The chemical problem at this site on ClpS, the ATP-dependent Clp protease adapter protein from Pelagibacterium, was a mixed surface. Its helices and loops set aromatic and aliphatic side chains among charges and amides, so a binder had to cover nonpolar patches without stranding their polar neighbors. The structures and binding effects described here were computed, never measured.

The target sequence: MSDTSTKQRTQTKLKTARPKLHKVILINDDYTPREFVVKVLESVFRLAEPQAESIMMTAHQKGAAVIAVYTKEIAETKADEAIELSQQFGFPLMVTTEPEE

The starting antibody Fv: VH: EVQLVESGGGLVQPGGSLRLSCAASEFTLSRYVMSWVRQAPGKGLEWVSVIGLGDLAFYADSVKGRFTISRDSSKNTLYLQMNSLRAEDTAVYYCARALPGRGLDYWGQGTLVTVSS VL: DIQMTQPPSPLFASVGDRVTITCRASQSVLNTLAWYQQKPGKAPKLLIYKGSTLQSGVPSRFSGSGSETEFTLTISSLQPDDFATYYCQQLRGLHPTFGQGTKVEIK

Predicted complex (target, then binder):
């Protein structure tokens, strides 16, 4: 195993205070009722009804839709809240997070 | 042992209002989905409403806009505010506790609402 | 809403009979179906959930089967305590609707 000549240091030259942003993503499932999805988007993510309906339909048609973008901690908290609410009602709603490039 | 006790039923005129209460004991009501189910005399069971986390609520079409489900965590009590009552709302009203995918595992004994002139 | 249909009532039976009660859904509810027993003047009692799982404290003569759109409650040997009305309820939809009930009466 040759150690090829350079240890590469990749590091931000200046540490910034800006937190990384994360997408919260609704994943389509064929089980969870559409009205329930819309109500979760309105209550947990504080979206207006037309926007919530549009996101739900996008997830239905395309398989996934971005709900919103937050800092990492907020995105994870919102995703967990949506999942917990769905589980309490017995629905398998899938909400994930990923970094925004 | 889990108990649910409904109260507040009675005779009311059409167009009137009534608030039902359901006191829960031996469990924390706000940690569960709670439901109202009604049964008209001699008829079958009809789901009315549910309430869950964050006070997210859903209603049967027959009562939507007229009935409001709510709860008070400090009193461990579920409510059903019924407005614009109609003769077809005459029923025994049950409160029940729901478990995900398991249905209604505990029921109260019901309270009768009679809507009549 | 998902419509739940039970056969016409009443169903006449004698003690010792094997009794079957069916429930049909207007669309698939997977296995998210519950069965309840109700006696006159009493609240309903959960018997079976998820189509076939027996609720704690329910006698083993009760069983459930089926999935998707067709479900059956079976009482293997009817006892005097089993004369009652039986309801199915689906838990798949937003509105967890009941069937209209099937009353089991003495023959």
């Amino acid at each position: 195993m040759s150690d090829t000549s350079t240890k590469q240091r990749t590091q931000t030259k200046l540490k910034t205070a800006r937190p990384k942003l994360h997408k919260v993503i609704l994943i389509n499932d064929d089980y969870t009722p559409r009205e329930f999805v819309v109500k979760v988007l309105e209550s947990v993510f504080r979206l207006a009804e037309p926007q919530a309906e549009s996101i739900m339909m996008t997830a239905h048609q395309k398989g996934a839709a971005v709900i919103a973008v937050y800092t990492k901690e907020i995105a994870e908290t919102k995703a967990d809240e949506a999942i917990e609410l769905s589980q309490q009602f017995g629905f398998p709603l899938m909400v994930t997070t990923e970094p925004e490039e | 042992e889990v108990q649910l006790v409904e109260s507040g039923g009675g005779l009311v005129q059409p167009g009137g209002s009534l608030r039902l209460s359901c006191a829960a004991s031996e469990f924390t009501l706000s940690r569960y989905v709670m439901s109202w189910v009604r049964q008209a005399p001699g008829k079958g069971l009809e789901w009315v409403s549910v309430i869950g986390l964050g006070d997210l609520a859903f209603y049967a079409d027959s009562v939507k806009g007229r009935f409001t489900i709510s709860r008070d965590s400090s009193k461990n009590t579920l409510y059903l505010q019924m407005n614009s009552l109609r003769a077809e709302d005459t029923a025994v009203y049950y409160c029940a506790r729901a478990l995900p995918g398991r249905g209604l595992d505990y029921w109260g004994q019901g309270t009768l609402v009679t809507v009549s002139s | 809403d998902i419509q739940m249909t039970q056969p016409p009532s009443p169903l006449f039976a004698s003690v010792g009979d094997r009794v079957t009660i069916t429930c049909r859904a207007s669309q698939s509810v997977l296995n998210t179906l519950a069965w309840y027993q109700q006696k006159p003047g009493k609240a309903p009692k959960l018997l079976i959930y998820k189509g076939s799982t027996l609720q704690s404290g329910v006698p083993s003569r009760f069983s459930g089967s089926g999935s998707e759109t067709e479900f059956t409650l079976t009482i293997s040997s009817l006892q005097p305590d089993d004369f009652a009305t039986y309801y199915c309820q689906q838990l798949r939809g937003l509105h967890p609707t009941f069937g209209q009930g099937t009353k089991v009466e003495i023959k």

Binder residues carry the prefix HC (heavy chain) or LC (light chain) and are numbered sequentially along each chain; residues without a prefix belong to the target. Each candidate was built on and compared with the reference, the best design up to that point, initially the starting Fv.

## Candidate 1: LC R92W/L94Y

In CDR-L3, LC R92 hydrogen-bonded to the backbone of target D30 and Y31 and lay against Y31, while LC L94 covered P33, E35 and F36. Replacing both with aromatics was predicted to be strongly unfavorable. No reliable pose emerged. Crowding was plausible, but neither replacement could be singled out.

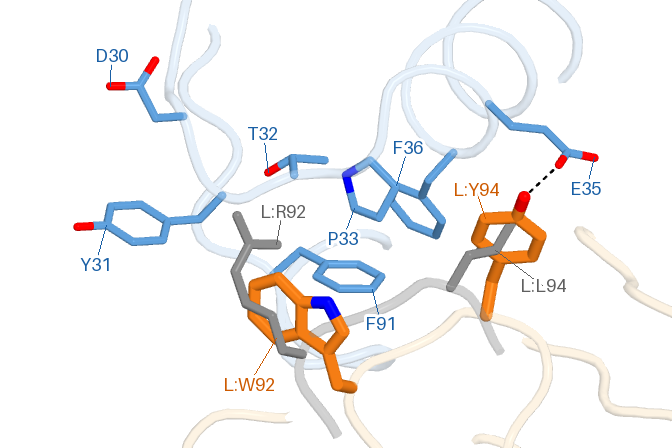
LC R92W/L94Y near target D30, Y31, P33, E35 and F36, with old side chains gray, new ones orange and target residues blue. Here and below, any dashes link polar atoms that lie close in one sampled model; only those that persist from model to model count as bonds in the text.

## Candidate 2: HC G52Q

HC G52, in CDR-H2, only grazed target Q88 and F89. Introduced into the reference, glutamine produced a large loss in predicted binding. The complex could not be modelled with confidence, suggesting too little room for this side chain.

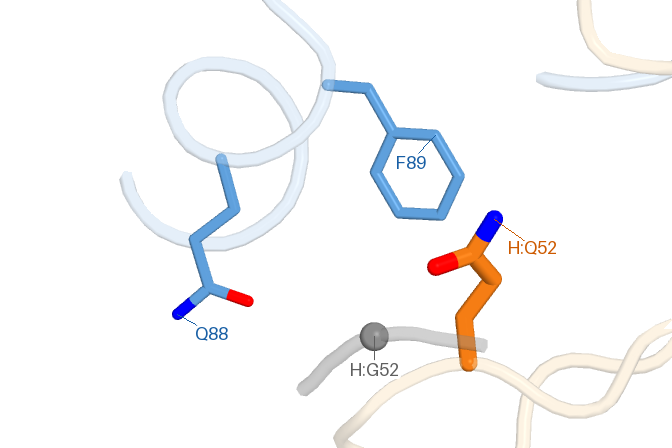
HC G52Q beside target Q88 and F89.

## Candidate 3: HC R31E, LC R92Y

HC R31, in CDR-H1, made a backbone hydrogen bond with target Q88, and LC R92 held the D30–Y31 backbone. With both replaced, predicted affinity was greatly diminished. HC E31 kept the bond to Q88, while LC Y92 lay against Y31 without the arginine's hydrogen bonds. Those bonds and two positive charges went together, leaving the cause unresolved.

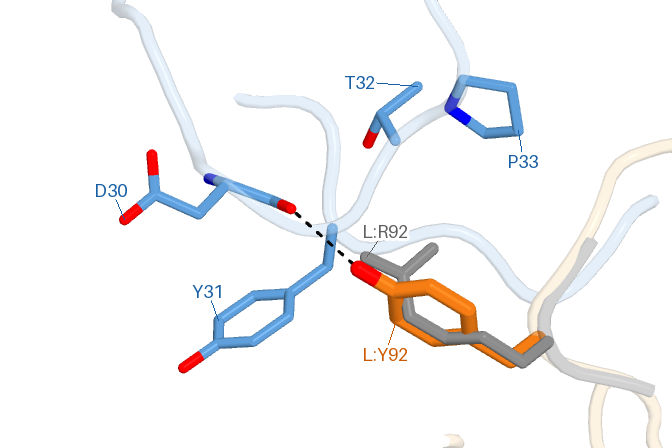
LC R92Y beside target D30, Y31 and P33.

## Candidate 4: HC F58E

HC F58, in CDR-H2, rested against target F36, K39 and F89. The HC F58E variant lost much of its predicted affinity and had no dependable pose. Although glutamate might have paired with K39, the price of putting a charge beside two phenylalanines, and losing the ring, was probably higher.

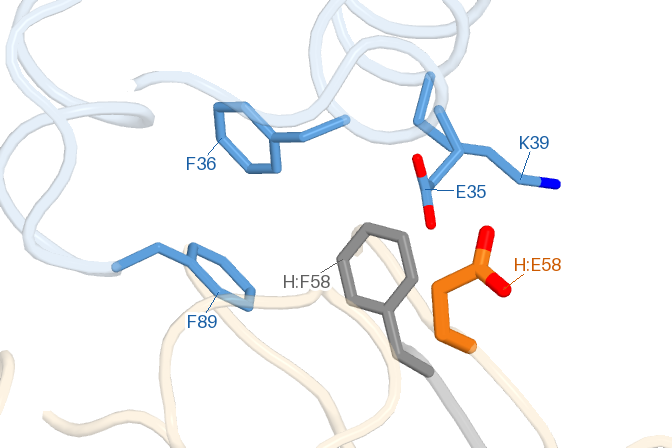
HC F58E among target E35, F36, K39 and F89.

## Candidate 5: LC L94I

LC L94 covered target P33, E35 and F36. Benchmarked against the reference, the isoleucine variant ranked about equally for predicted binding and was not kept. It preserved those contacts and also reached F91, so either aliphatic shape apparently served.

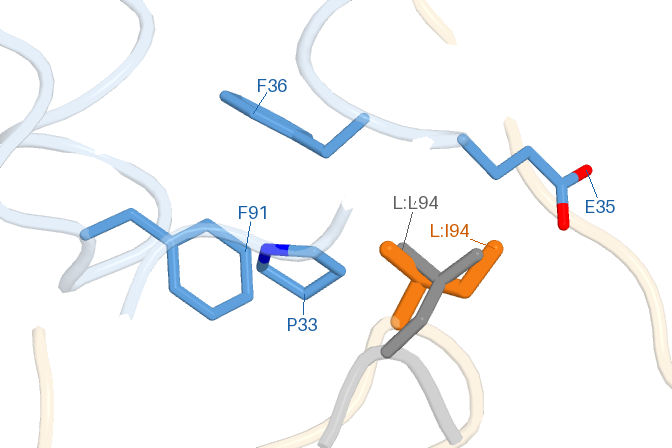
LC L94I with target P33, E35, F36 and F91.

## Candidate 6: LC R92G

This replacement removed the side chain of LC R92, the partner of target D30 and Y31. It had essentially no effect on computed binding, and the reference stood. Glycine merely brushed Y31, P33 and F91. The arginine's hydrogen bonds therefore seemed to add little net energy, perhaps because water could replace them, and were unlikely by themselves to explain candidate 3.

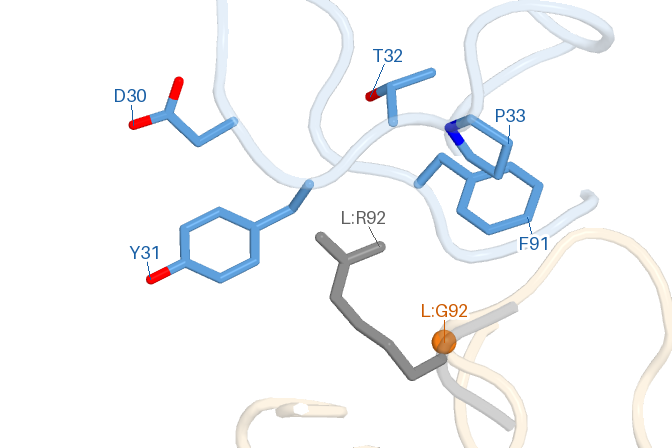
LC R92G near target D30, Y31, P33 and F91.

## Candidate 7: HC G52S

HC G52, at the edge of contact with target Q88 and F89, was now exchanged for serine. This produced a large loss in predicted binding, with no trustworthy pose. That a small side chain fared as badly as glutamine suggested either very tight space or a backbone conformation requiring glycine.

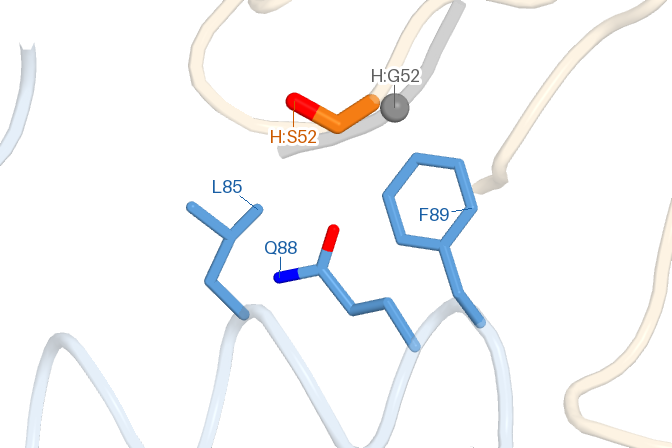
HC G52S near target L85, Q88 and F89.

## Candidate 8: HC G54L

HC G54, also in CDR-H2, had no persistent contact with the target. With leucine there, predicted affinity improved, and this became the reference. The new side chain reached S43, V44 and E81, probably gaining by burying helical surface that glycine had left uncovered.

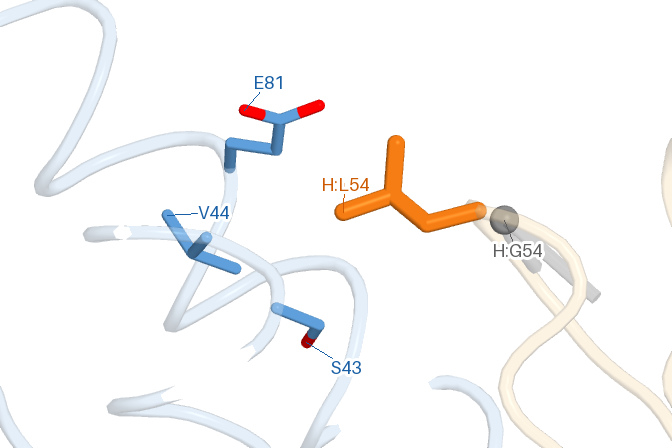
HC G54L with target S43, V44 and E81.

## Candidate 9: HC L53K, LC H95Y

HC L53 lay against target E84 and L85 and made a backbone hydrogen bond with Q88; LC H95, in CDR-L3, had no lasting contact. The double variant gained predicted affinity and became the reference.

HC K53 formed a salt bridge with E84, kept the backbone bond and leaned on Q88, while LC Y95 hydrogen-bonded to E35. A contact between HC P100 and Q87 disappeared. Each replacement gave a target carboxylate a partner, a likely source of the gain, though their shares could not be separated.

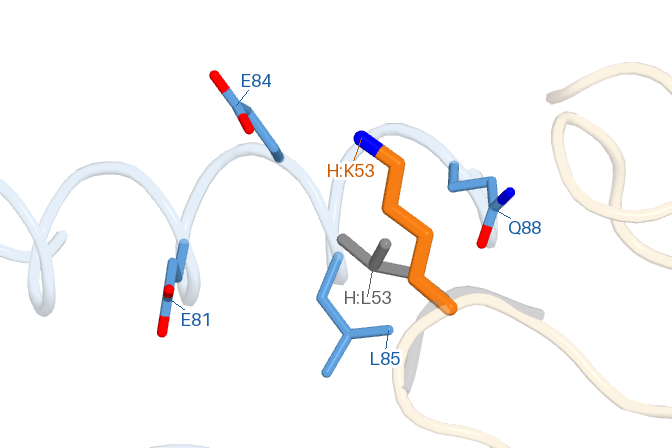
HC L53K with target E81, E84, L85 and Q88.

## Candidate 10: LC L94I

LC L94, still against target P33, E35 and F36, was replaced by isoleucine in the updated reference. The variant ranked about equally for predicted binding, and leucine stayed. Isoleucine touched the same residues, again suggesting that the position of the branch mattered little.

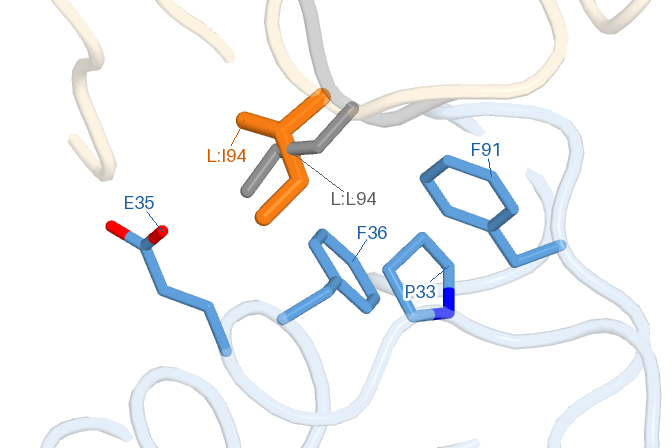
LC L94I beside target P33, E35, F36 and F91.

## Candidate 11: HC L56Y

HC L56, in CDR-H2, sat among target F36, K39, L85 and F89. Tyrosine there was predicted to be strongly unfavorable. No credible pose was found; a rigid ring with a hydroxyl was probably too much for this largely nonpolar space.

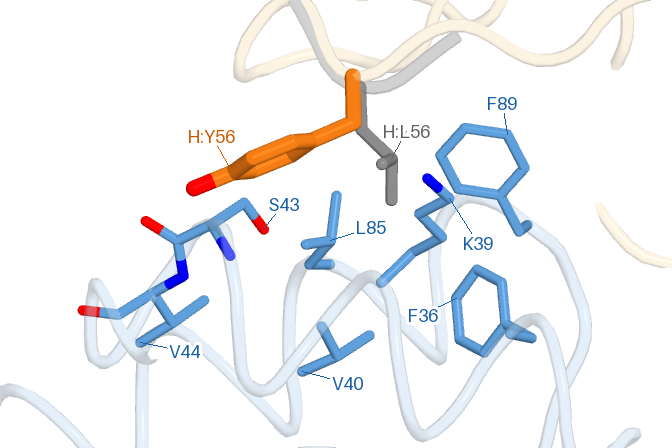
HC L56Y laid onto the earlier design's pose, among target F36, K39, V40, L85 and F89.

## Candidate 12: HC L56G, LC T32L

HC L56 occupied that same space, while LC T32, in CDR-L1, just skimmed target Y31. Together the replacements produced a large loss in predicted binding, and the pose became uncertain. Emptying the space between F36, L85 and F89 was the natural suspect, but LC T32L could have contributed.

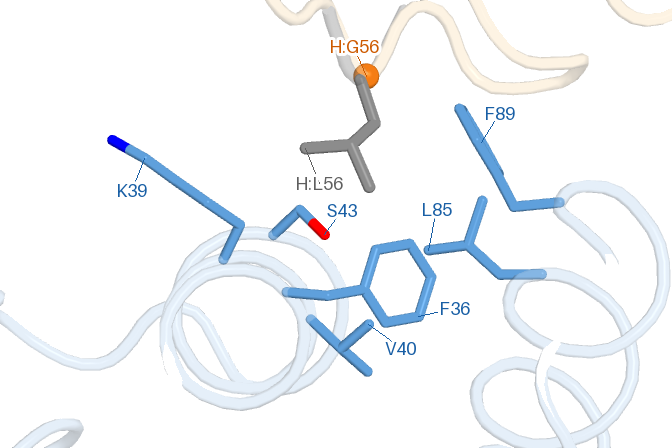
HC L56G laid onto the earlier design's pose, near target F36, K39, L85 and F89.

## Candidate 13: HC R31D, LC R92F

The two arginines were replaced again: HC R31, bonded through backbone to target Q88, and LC R92, bonded to D30 and Y31. Predicted affinity was retained, and the reference was unchanged.

HC D31 preserved the backbone bond, LC F92 rested on Y31 without hydrogen bonds, and HC F58 picked up E35. Neither arginine appeared essential. The contacts did not explain the contrast with candidate 3, whose similar replacements were made in an earlier reference.

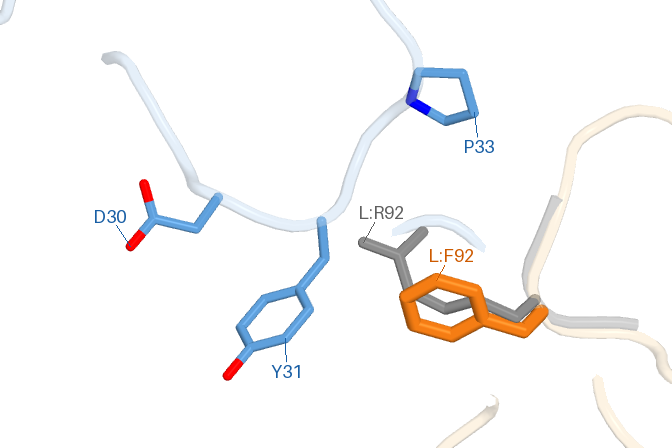
LC R92F beside target D30, Y31 and P33.

## Candidate 14: HC L54G, LC T32L

In this reference HC L54 touched target V44, and LC T32 was marginally in contact with Y31. The variant lost predicted affinity. Neither new residue held a steady contact; HC K53 also stopped leaning on Q88, and LC R92 lost its bond to Y31. The result fitted a reversal of candidate 8's gain, although LC T32L was not tested alone.

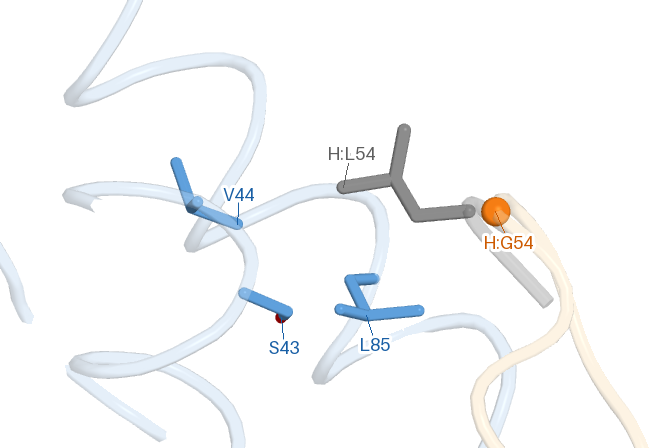
HC L54G near target S43, V44 and L85.

## Candidate 15: HC V33A/G101Q

HC V33, in CDR-H1, lay against target Q88 and F89, while HC G101, in CDR-H3, made no steady contact. The variant ranked higher for predicted binding and became the reference.

HC Q101 hydrogen-bonded to Y31 and to the backbone of G90, and also lay against G90. HC A33 kept only Q88, but HC V50 now met F89 and HC K53 reached L85. The amide may have tied together two target loops, and alanine may have allowed closer seating; neither effect was isolated.

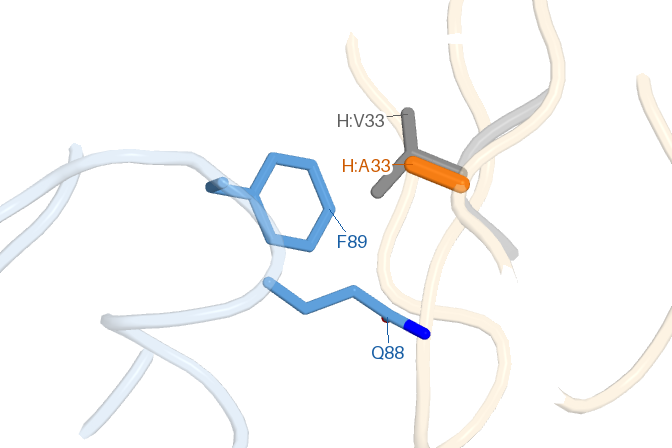
HC V33A beside target Q88 and F89.

## Candidate 16: HC S30T

HC S30, in CDR-H1, had only a glancing contact with target Q88. Threonine had no appreciable predicted effect and was not adopted. It remained just as peripheral, presumably leaving its extra methyl group nothing to bury.

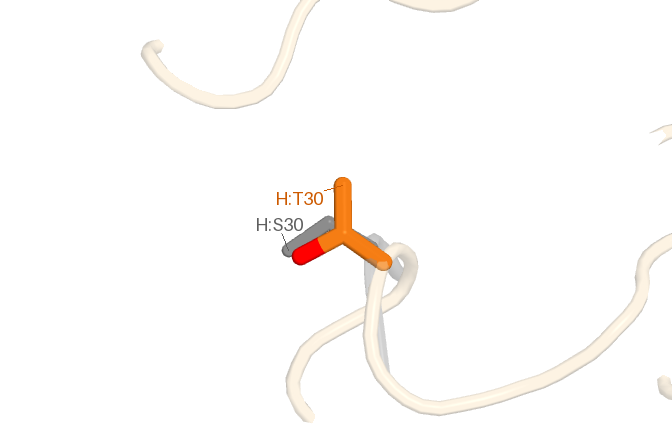
HC S30T, with no target residue close enough to be drawn.

## Candidate 17: HC L56F, LC G93M

HC L56 now contacted target K39, L85 and F89, and LC G93, in CDR-L3, grazed F91. The pair of replacements produced a large loss in predicted binding.

HC F56 added F36, V40 and S43, while LC M93 only brushed P33 and F91. Meanwhile HC K53 lost L85, HC L54 lost V44, and LC R92 lost its bond to D30. The ring may have gained contacts by displacing its neighbors, consistent with the tyrosine result, but the methionine could also have been responsible.

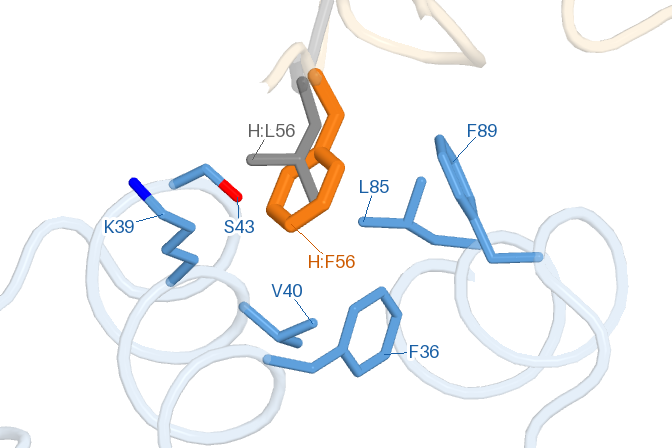
HC L56F among target F36, K39, V40, S43, L85 and F89.

## Candidate 18: HC L54G, LC G93L

HC L54 rested on target V44, and LC G93 lay at the fringe of F91. With both replaced, predicted affinity was greatly diminished. HC G54 had no steady contact, and LC L93 hardly engaged F91. HC K53 came away from L85 and the side of Q88, and LC R92 lost its bond to D30. Removing the leucine probably cost something, and a side chain at LC 93 may have added strain.

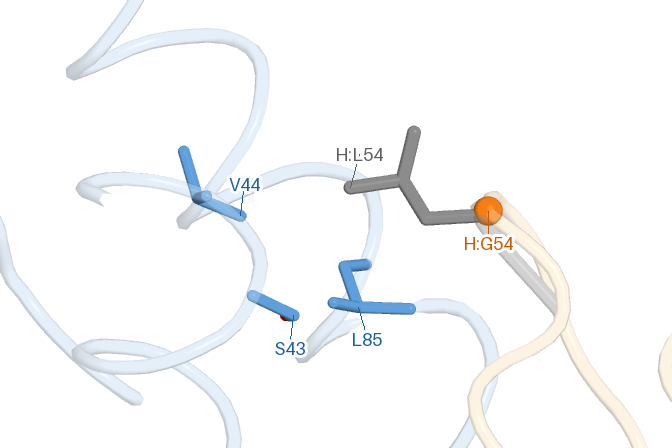
HC L54G beside target S43, V44 and L85.

## The final design

The best design was candidate 15, carrying HC V33A/L53K/G54L/G101Q and LC H95Y. Its predicted binding was far better than that of the starting Fv, and its interface was modelled with confidence.

Its sequences: VH: EVQLVESGGGLVQPGGSLRLSCAASEFTLSRYAMSWVRQAPGKGLEWVSVIGKLDLAFYADSVKGRFTISRDSSKNTLYLQMNSLRAEDTAVYYCARALPQRGLDYWGQGTLVTVSS VL: DIQMTQPPSPLFASVGDRVTITCRASQSVLNTLAWYQQKPGKAPKLLIYKGSTLQSGVPSRFSGSGSETEFTLTISSLQPDDFATYYCQQLRGLYPTFGQGTKVEIK

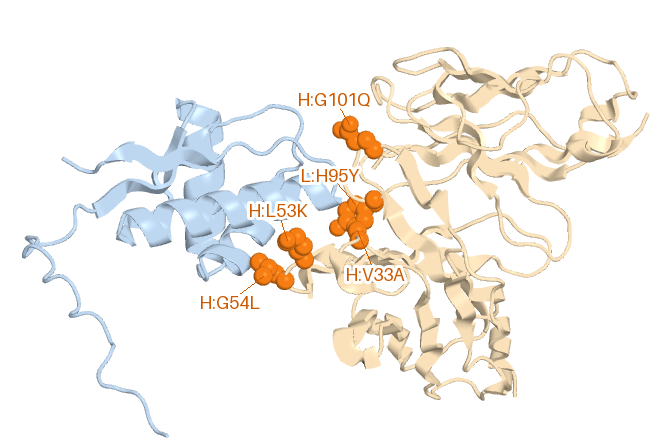
The whole final complex, with the target pale blue, the binder pale orange and side chains that differ from the start as orange spheres.

## What the target wanted

The predictions favored a nonpolar center supplied by CDR-H2: leucine at HC 56 and phenylalanine at HC 58 over target F36, K39, L85 and F89, extended by leucine at HC 54 toward V44. Leucine or isoleucine at LC 94 served over P33 and F36.

Around this center they favored matched polar partners: lysine at HC 53 for E84, tyrosine at LC 95 for E35, and glutamine at HC 101 for Y31 and G90, with alanine at HC 33 beside Q88. These arrived in pairs, so their individual worth remained uncertain. The backbone bonds from HC 31 and HC 53 to Q88 survived changes of side chain, and the arginine at LC 92 appeared dispensable.

The predictions argued against replacing glycine at HC 52, putting an acid at HC 58 or using tyrosine at HC 56. On weaker evidence from paired replacements, they also discouraged phenylalanine or glycine at HC 56, bulky residues at LC 93, leucine at LC 32, and large aromatics at LC 92 and LC 94 together.